# Mutational analysis of a nanobody designed against a DUF2922 protein

Target, a DUF2922 domain-containing protein from Lactobacillales: MKLTNNQIFAVNGVLSELVNEKLTGSFKFKLFKTKAELERAIEIVQKALEGVVDEEEVTEIAEQTQDLNIELLTEAELEPLPLSMAQLVLLQAIIKEGDK

Starting nanobody binder, numbered sequentially: QVQLVESGGGSVQAGGSLRLSCAASGNTDTIVQMGWFRQGPGKEREGVASIITFNGKTYYTDSVKGRFTISQDNAKNTIYLQMNSLKPEDTAMYFCAGSFTLGPHIIPPGEASYWGRGTQVTVSS

This is the structural model for those sequences.
Amino acid sequence: MKLTNNQIFAVNGVLSELVNEKLTGSFKFKLFKTKAELERAIEIVQKALEGVVDEEEVTEIAEQTQDLNIELLTEAELEPLPLSMAQLVLLQAIIKEGDK
Amino acid sequence: QVQLVESGGGSVQAGGSLRLSCAASGNTDTIVQMGWFRQGPGKEREGVASIITFNGKTYYTDSVKGRFTISQDNAKNTIYLQMNSLKPEDTAMYFCAGSFTLGPHIIPPGEASYWGRGTQVTVSS
């Protein structure tokens, strides 16, 4: 799936806030794999920002997309978690919508 | 989770200097920008300075340009605000903030995900 670099940062930030929650075994492995893909993508952005001084280049990098191999989160997986509406909005790009 | 703890506040006379520190702990790798905000008596909280953690690029509000310098020490997960030529209008509670958002500007207040408790700066005439 494709995410902008700012979406990658936001999703990574929210998922890192969940690291201390009690999670099911399968969901923990799913989050571990998702975090690994996000961190790989963030390292690419760090390299792209080396030596960048122009505001326009910062904006362009923030809006660029990367392909990530991540499995969507389900509403059933998220429902027991104490997520705020703001956190859900930030996660929305990786949430599978539908019946569960 | 990230915790931000400010220090270095105090009272000085106009023309003086102070250096603020903000130590970050926890999952600090998630922070893309850090910055300083301030709130004076009866005023809204306003952005002062920000730094992109990845490359050290800085942004300042106009009223502090040339007087304040934001910097970082990534080995210590700490940012600083060197405040020179202080004026009475700089009197405020100063807050450290962290954001997941990359942009060529001071962090918008609505985009800050983490806030410190603040440190008071008082500048007397």

All structures and binding effects described here were inferred by computation, not observed in experiments.

## 1. T30V+S113D

In the binder, T30 (CDR1) lay against target G13, while S113 (CDR3) had no stable contact. Predicted binding was stronger, and the variant became the baseline. V30 still touched G13, and D113 made no lasting contact. A nonpolar side chain may suit the helix surface exposed at glycine, but neither mutation was tested alone.

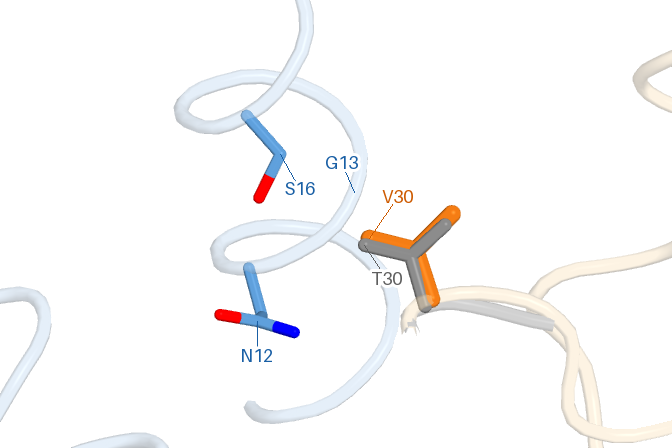
T30V near target N12, G13 and S16, with the old side chain gray, the new one orange and target residues blue. The close-ups each come from a single predicted structure, whose polar contacts are dashed; only those that persist from model to model count as bonds in the text.

## 2. Q33M

Binder Q33, in CDR1, made no persistent contact with the target. Predicted affinity rose, and M33 joined the baseline. Methionine did not engage the target either, so the contacts left the gain unexplained.

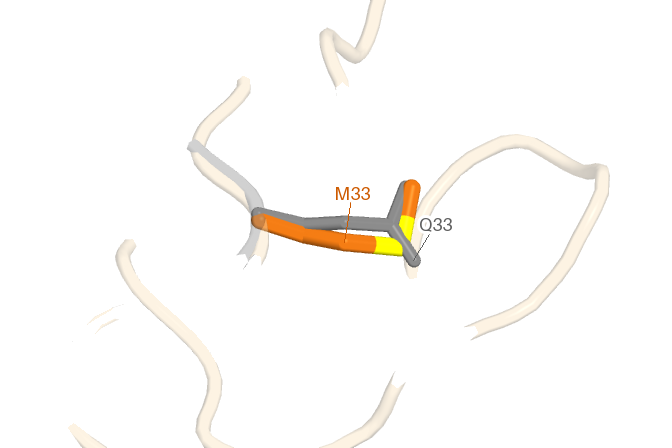
Q33M, with no target residue near enough to be drawn.

## 3. V32Q+F54V+L102V

Binder V32 (CDR1) touched target F9, and F54 (CDR2) covered target F9, I42, Q46 and L49. L102 (CDR3) contacted target F9, L49, V58 and A62, with a backbone hydrogen bond to N6.

The calculation favored this variant, which became the baseline. Q32 kept F9 and added a hydrogen bond to target Q46. V54 met target Q46, L49 and E50, while V102 retained N6, F9 and L49. Binder Y59 and T101 gained contacts with target E55 and N6, respectively. The smaller side chains may have let the loops settle against the helices, although individual contributions were unresolved.

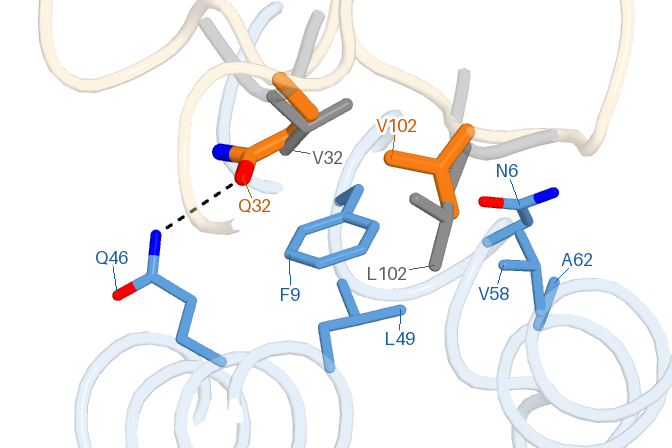
L102V and V32Q among target N6, F9, Q46, L49, V58 and A62.

## 4. F100V

The ring of binder F100, in CDR3, spanned target A10, G13 and L90. The modelled interaction got weaker, so F100 stayed. Valine reached only A10 and was probably too short to cover the surface left open by the small target residues.

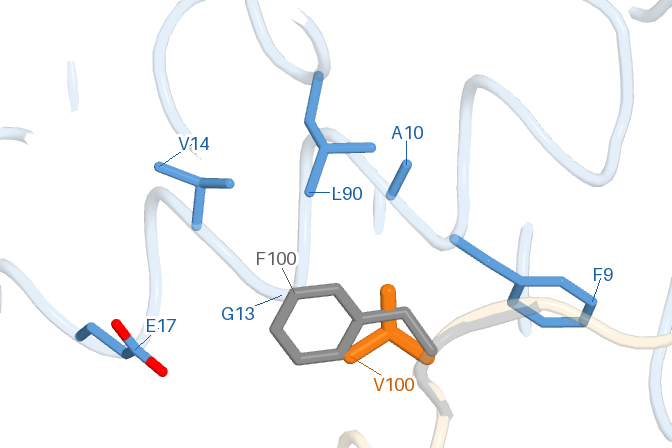
F100V beside target A10, G13 and L90.

## 5. Q32L+T101V

Binder Q32 touched target F9 and hydrogen-bonded to Q46, while T101 (CDR3) rested on target N6. Predicted affinity fell, and neither mutation was kept. The contacts with F9 and N6 survived, but the Q46 bond disappeared and binder V102 lost target L49. Leucine's inability to form that bond was a plausible cause, though T101V may have contributed.

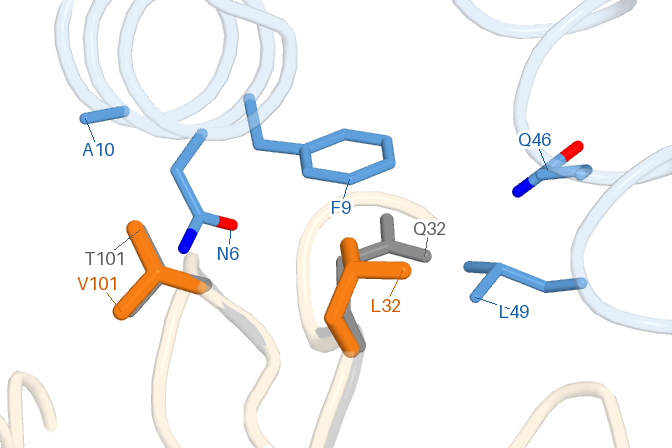
Q32L and T101V near target N6, F9 and Q46.

## 6. I52K+Y114W

Binder I52 (CDR2) contacted target V58, and Y114 (CDR3) lay against target E17 and hydrogen-bonded to it. The calculation strongly disfavored the pair, which was dropped. No reliable binding arrangement emerged, so the loss could not be traced to particular contacts or to either mutation.

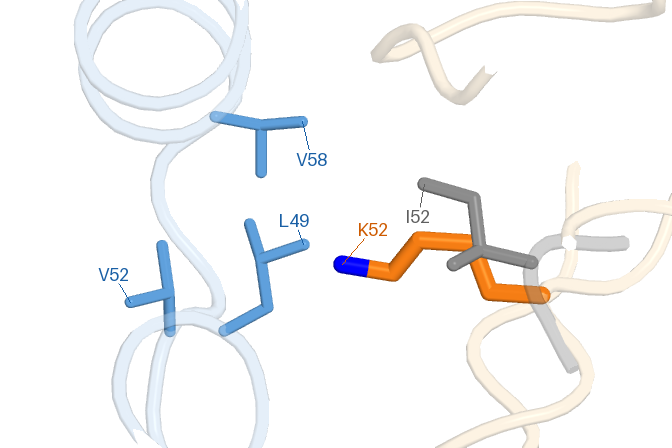
I52K near target L49, V52 and V58.

## 7. V54Y

Binder V54 sat against Q46, L49 and E50 on a target helix. With tyrosine, predicted binding was weaker, and the baseline stood. Y54 kept Q46 and E50 but not L49. Binder Q32 also lost its bond to target Q46, and V102 its contact with target L49. The bulky ring may have displaced the neighboring loops.

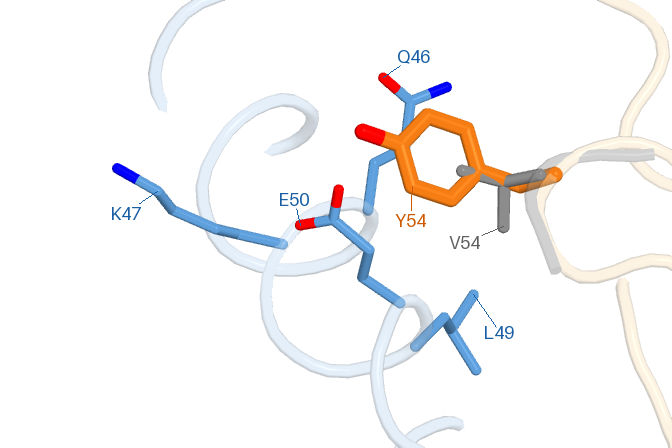
V54Y beside target Q46, L49 and E50.

## 8. V54Y+G103V

The same CDR2 mutation was paired with one at binder G103, a CDR3 residue that only grazed target V58. Predicted affinity fell sharply, and both were discarded. V103 added no real packing, and binder positions 54 and 102 again lost target L49, although binder N55 gained a bond to the target V52 backbone. Because the drop exceeded that of V54Y alone, glycine may have allowed a loop shape that valine resisted.

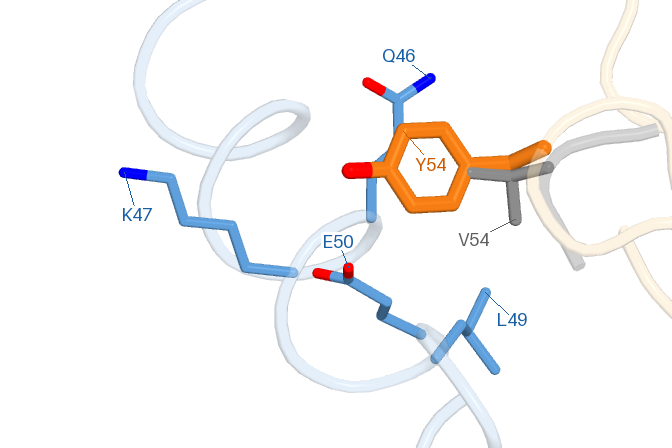
V54Y near target Q46, K47, L49 and E50.

## 9. N55W+Y59R+P104H

In CDR2, binder N55 hydrogen-bonded to the target L49 backbone and Y59 touched target E55. P104 (CDR3) lay on target E55 and V58. The modelled interaction got much weaker, and the baseline was retained. The complex was too uncertain to interpret. Replacing a small hydrogen-bonding residue or a rigid proline could each have been disruptive.

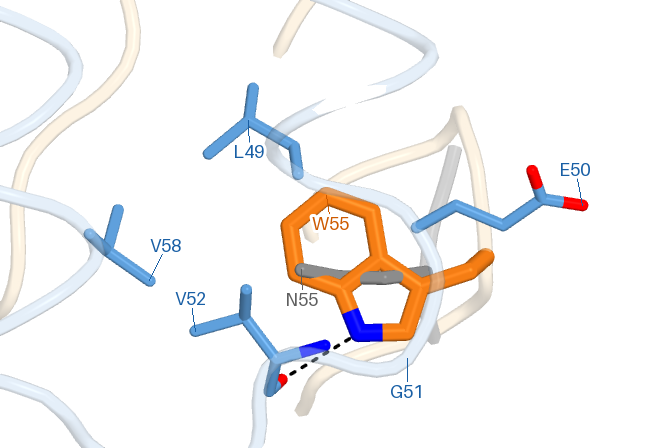
N55W near target L49, E50, G51 and V52.

## 10. I52L+V102T+P104N

Binder I52 and P104 both touched target V58, with P104 also on E55. V102 contacted target F9 and L49 and bonded to N6 through its backbone. The variant was disfavored by the calculation and set aside.

L52 kept V58, while N104 retained E55 and exchanged V58 for hydrogen bonds to target T59. T102 kept only the N6 bond. The new polar contacts apparently did not offset the lost hydrophobic packing.

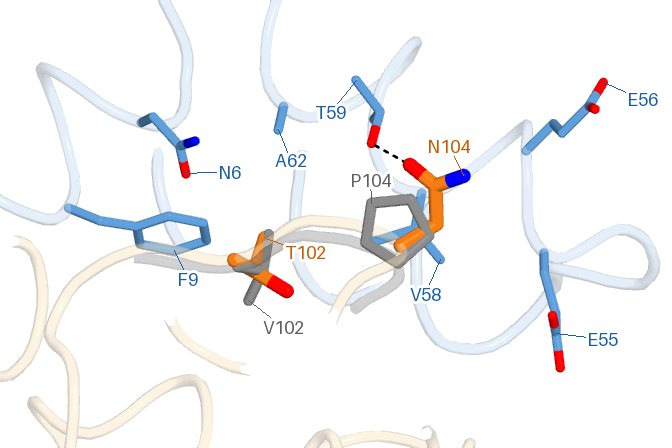
V102T and P104N near target N6, F9, E55, V58 and T59.

## 11. V30R+V54T+G103V

Binder V30 touched target G13, V54 met target Q46, L49 and E50, and G103 skimmed target V58. Predicted binding was far weaker, so none of the mutations was adopted. R30 additionally reached target S16 and T54 kept valine's partners, but binder V102 lost target L49. G103V, shared with variant 8, was a possible cause but was not isolated.

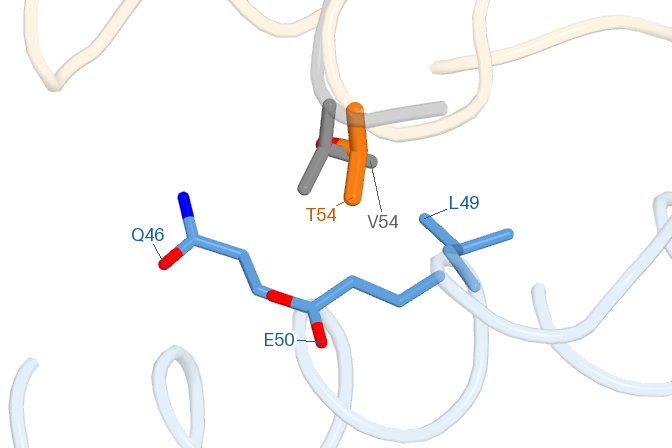
V54T against target Q46, L49 and E50.

## 12. I52R+F100L+T101I

Binder I52 contacted target V58, F100 covered target A10, G13 and L90, and T101 touched target N6. Predicted affinity was essentially unchanged, and the baseline remained.

R52 kept V58 and formed a salt bridge with target E55. L100 lost only L90, and I101 stayed on N6. Binder N27 and K57 gained contacts with target S16 and E55, respectively, while Y114 lost its packing against target E17. Gains and losses may have cancelled, and positive charge at 52 appeared tolerable in this combination.

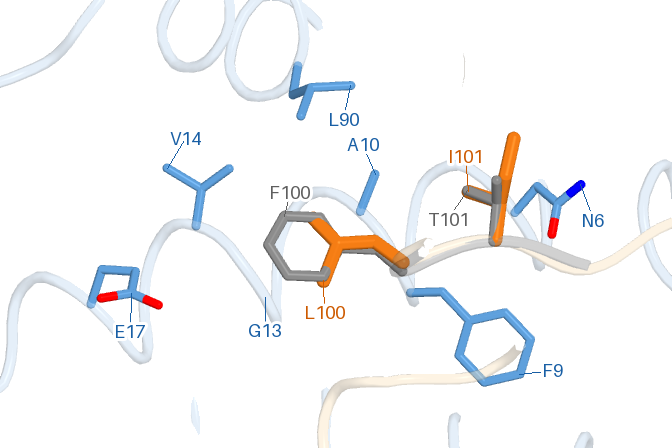
F100L and T101I near target N6, A10, G13 and L90.

## 13. Y114M

Binder Y114 both leaned on and hydrogen-bonded to target E17. The modelled interaction stayed about the same, and tyrosine was retained. M114 had no stable contact, while binder F100 additionally reached target V14. Either the E17 interaction contributed little or the extra packing compensated for it.

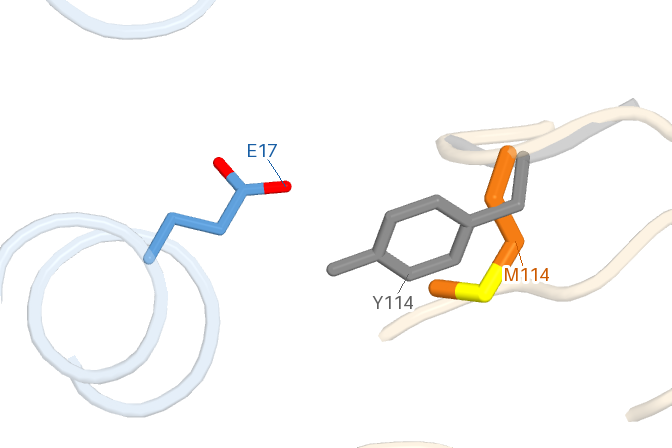
Y114M beside target E17.

## 14. V102N

The side chain of binder V102 lay against hydrophobic target residues F9 and L49. Predicted affinity fell steeply, so valine stayed. Like threonine, asparagine preserved the backbone bond to target N6 but lost both packing contacts. This single mutation suggested that the site suited a nonpolar side chain and that the backbone bond was insufficient alone.

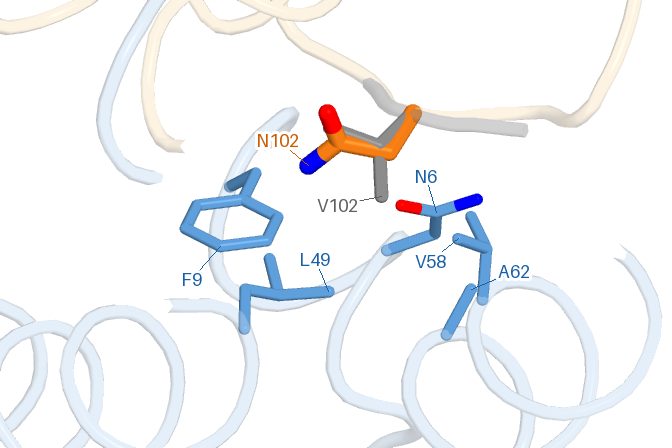
V102N among target N6, F9, L49, V58 and A62.

## 15. V102Y+P104M

Binder V102 contacted target N6, F9 and L49, while P104 rested on target E55 and V58. This variant was heavily disfavored by the calculation and was not kept.

Y102 retained those partners, reached target V58 and A62, and hydrogen-bonded to their backbones. M104 touched target E55 and T59. Binder K57 gained a salt bridge to target E55, and N55 a bond to the target V52 backbone. However, binder Q32 lost its bond to target Q46, I52 lost target V58, and V54 lost target E50. The larger residues may have made their contacts by pushing the other loops out of place.

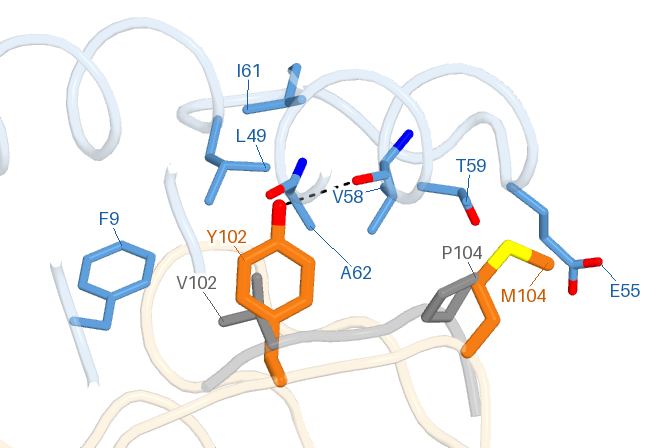
V102Y and P104M near target F9, L49, E55, V58, T59 and A62.

## 16. Y59F+T101S+D113G

Binder Y59 contacted target E55, T101 contacted target N6, and D113 only brushed target L90. Predicted binding was much weaker, leaving the baseline in place. F59 kept E55, S101 scarcely reached N6, and G113 had no stable contact. These modest changes did not explain so large a loss, though serine and glycine may have loosened CDR3.

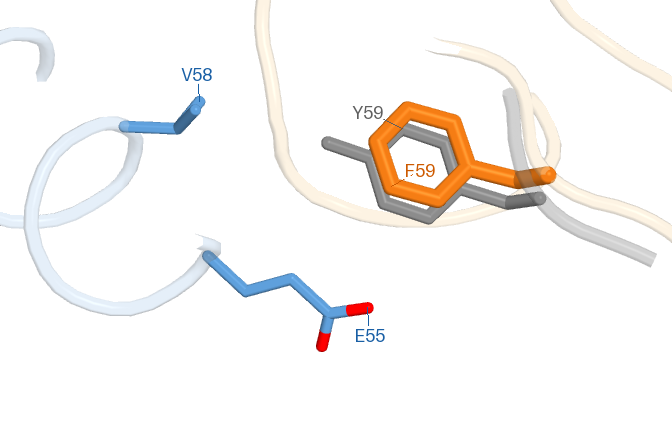
Y59F near target E55 and V58.

## 17. Q32I+F100W

Binder Q32 touched target F9 and bonded to Q46, while F100 covered target A10, G13 and L90. The modelled interaction got weaker, and both mutations were dropped. W100 extended the coverage to target V14, but I32 kept only F9. As in variant 5, losing the Q46 bond may have mattered, although tryptophan's own effect remained unknown.

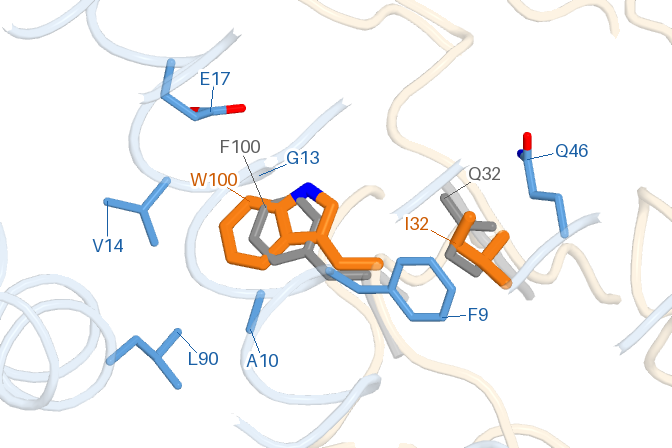
F100W and Q32I near target F9, A10, G13, V14, Q46 and L90.

## Final design and target preferences

Variant 3 was the best design, carrying T30V+V32Q+Q33M+F54V+L102V+S113D. Its modelled interface was confident, and its predicted binding was far stronger than that of the starting nanobody.

Final sequence: QVQLVESGGGSVQAGGSLRLSCAASGNTDVIQMMGWFRQGPGKEREGVASIITVNGKTYYTDSVKGRFTISQDNAKNTIYLQMNSLKPEDTAMYFCAGSFTVGPHIIPPGEADYWGRGTQVTVSS

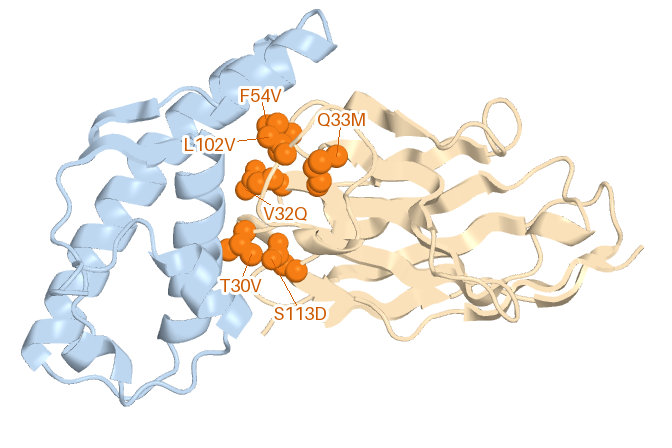
The final complex, with the target pale blue, the binder pale orange and side chains that differ from the start as orange spheres.

The predictions favored nonpolar coverage of the target's helices. The clearest preferences were a compact hydrophobic residue at binder 102 against target F9 and L49, and a side chain larger than valine at 100 across target A10 and G13. Valine was preferred to tyrosine at 54, beside target L49, and methionine to glutamine at 33, despite making no direct contact.

Evidence from combined mutations also supported Q32 for its hydrogen bond to target Q46, N55 for its bond to the target L49 backbone, and G103 and P104 for CDR3 shape. Binder Y114's bond to target E17 appeared dispensable.

The calculations argued against polar residues at 102, valine at 100, and added bulk at 54 or 103. Extra contacts generally did not help when existing ones around target Q46, L49 and V58 were lost.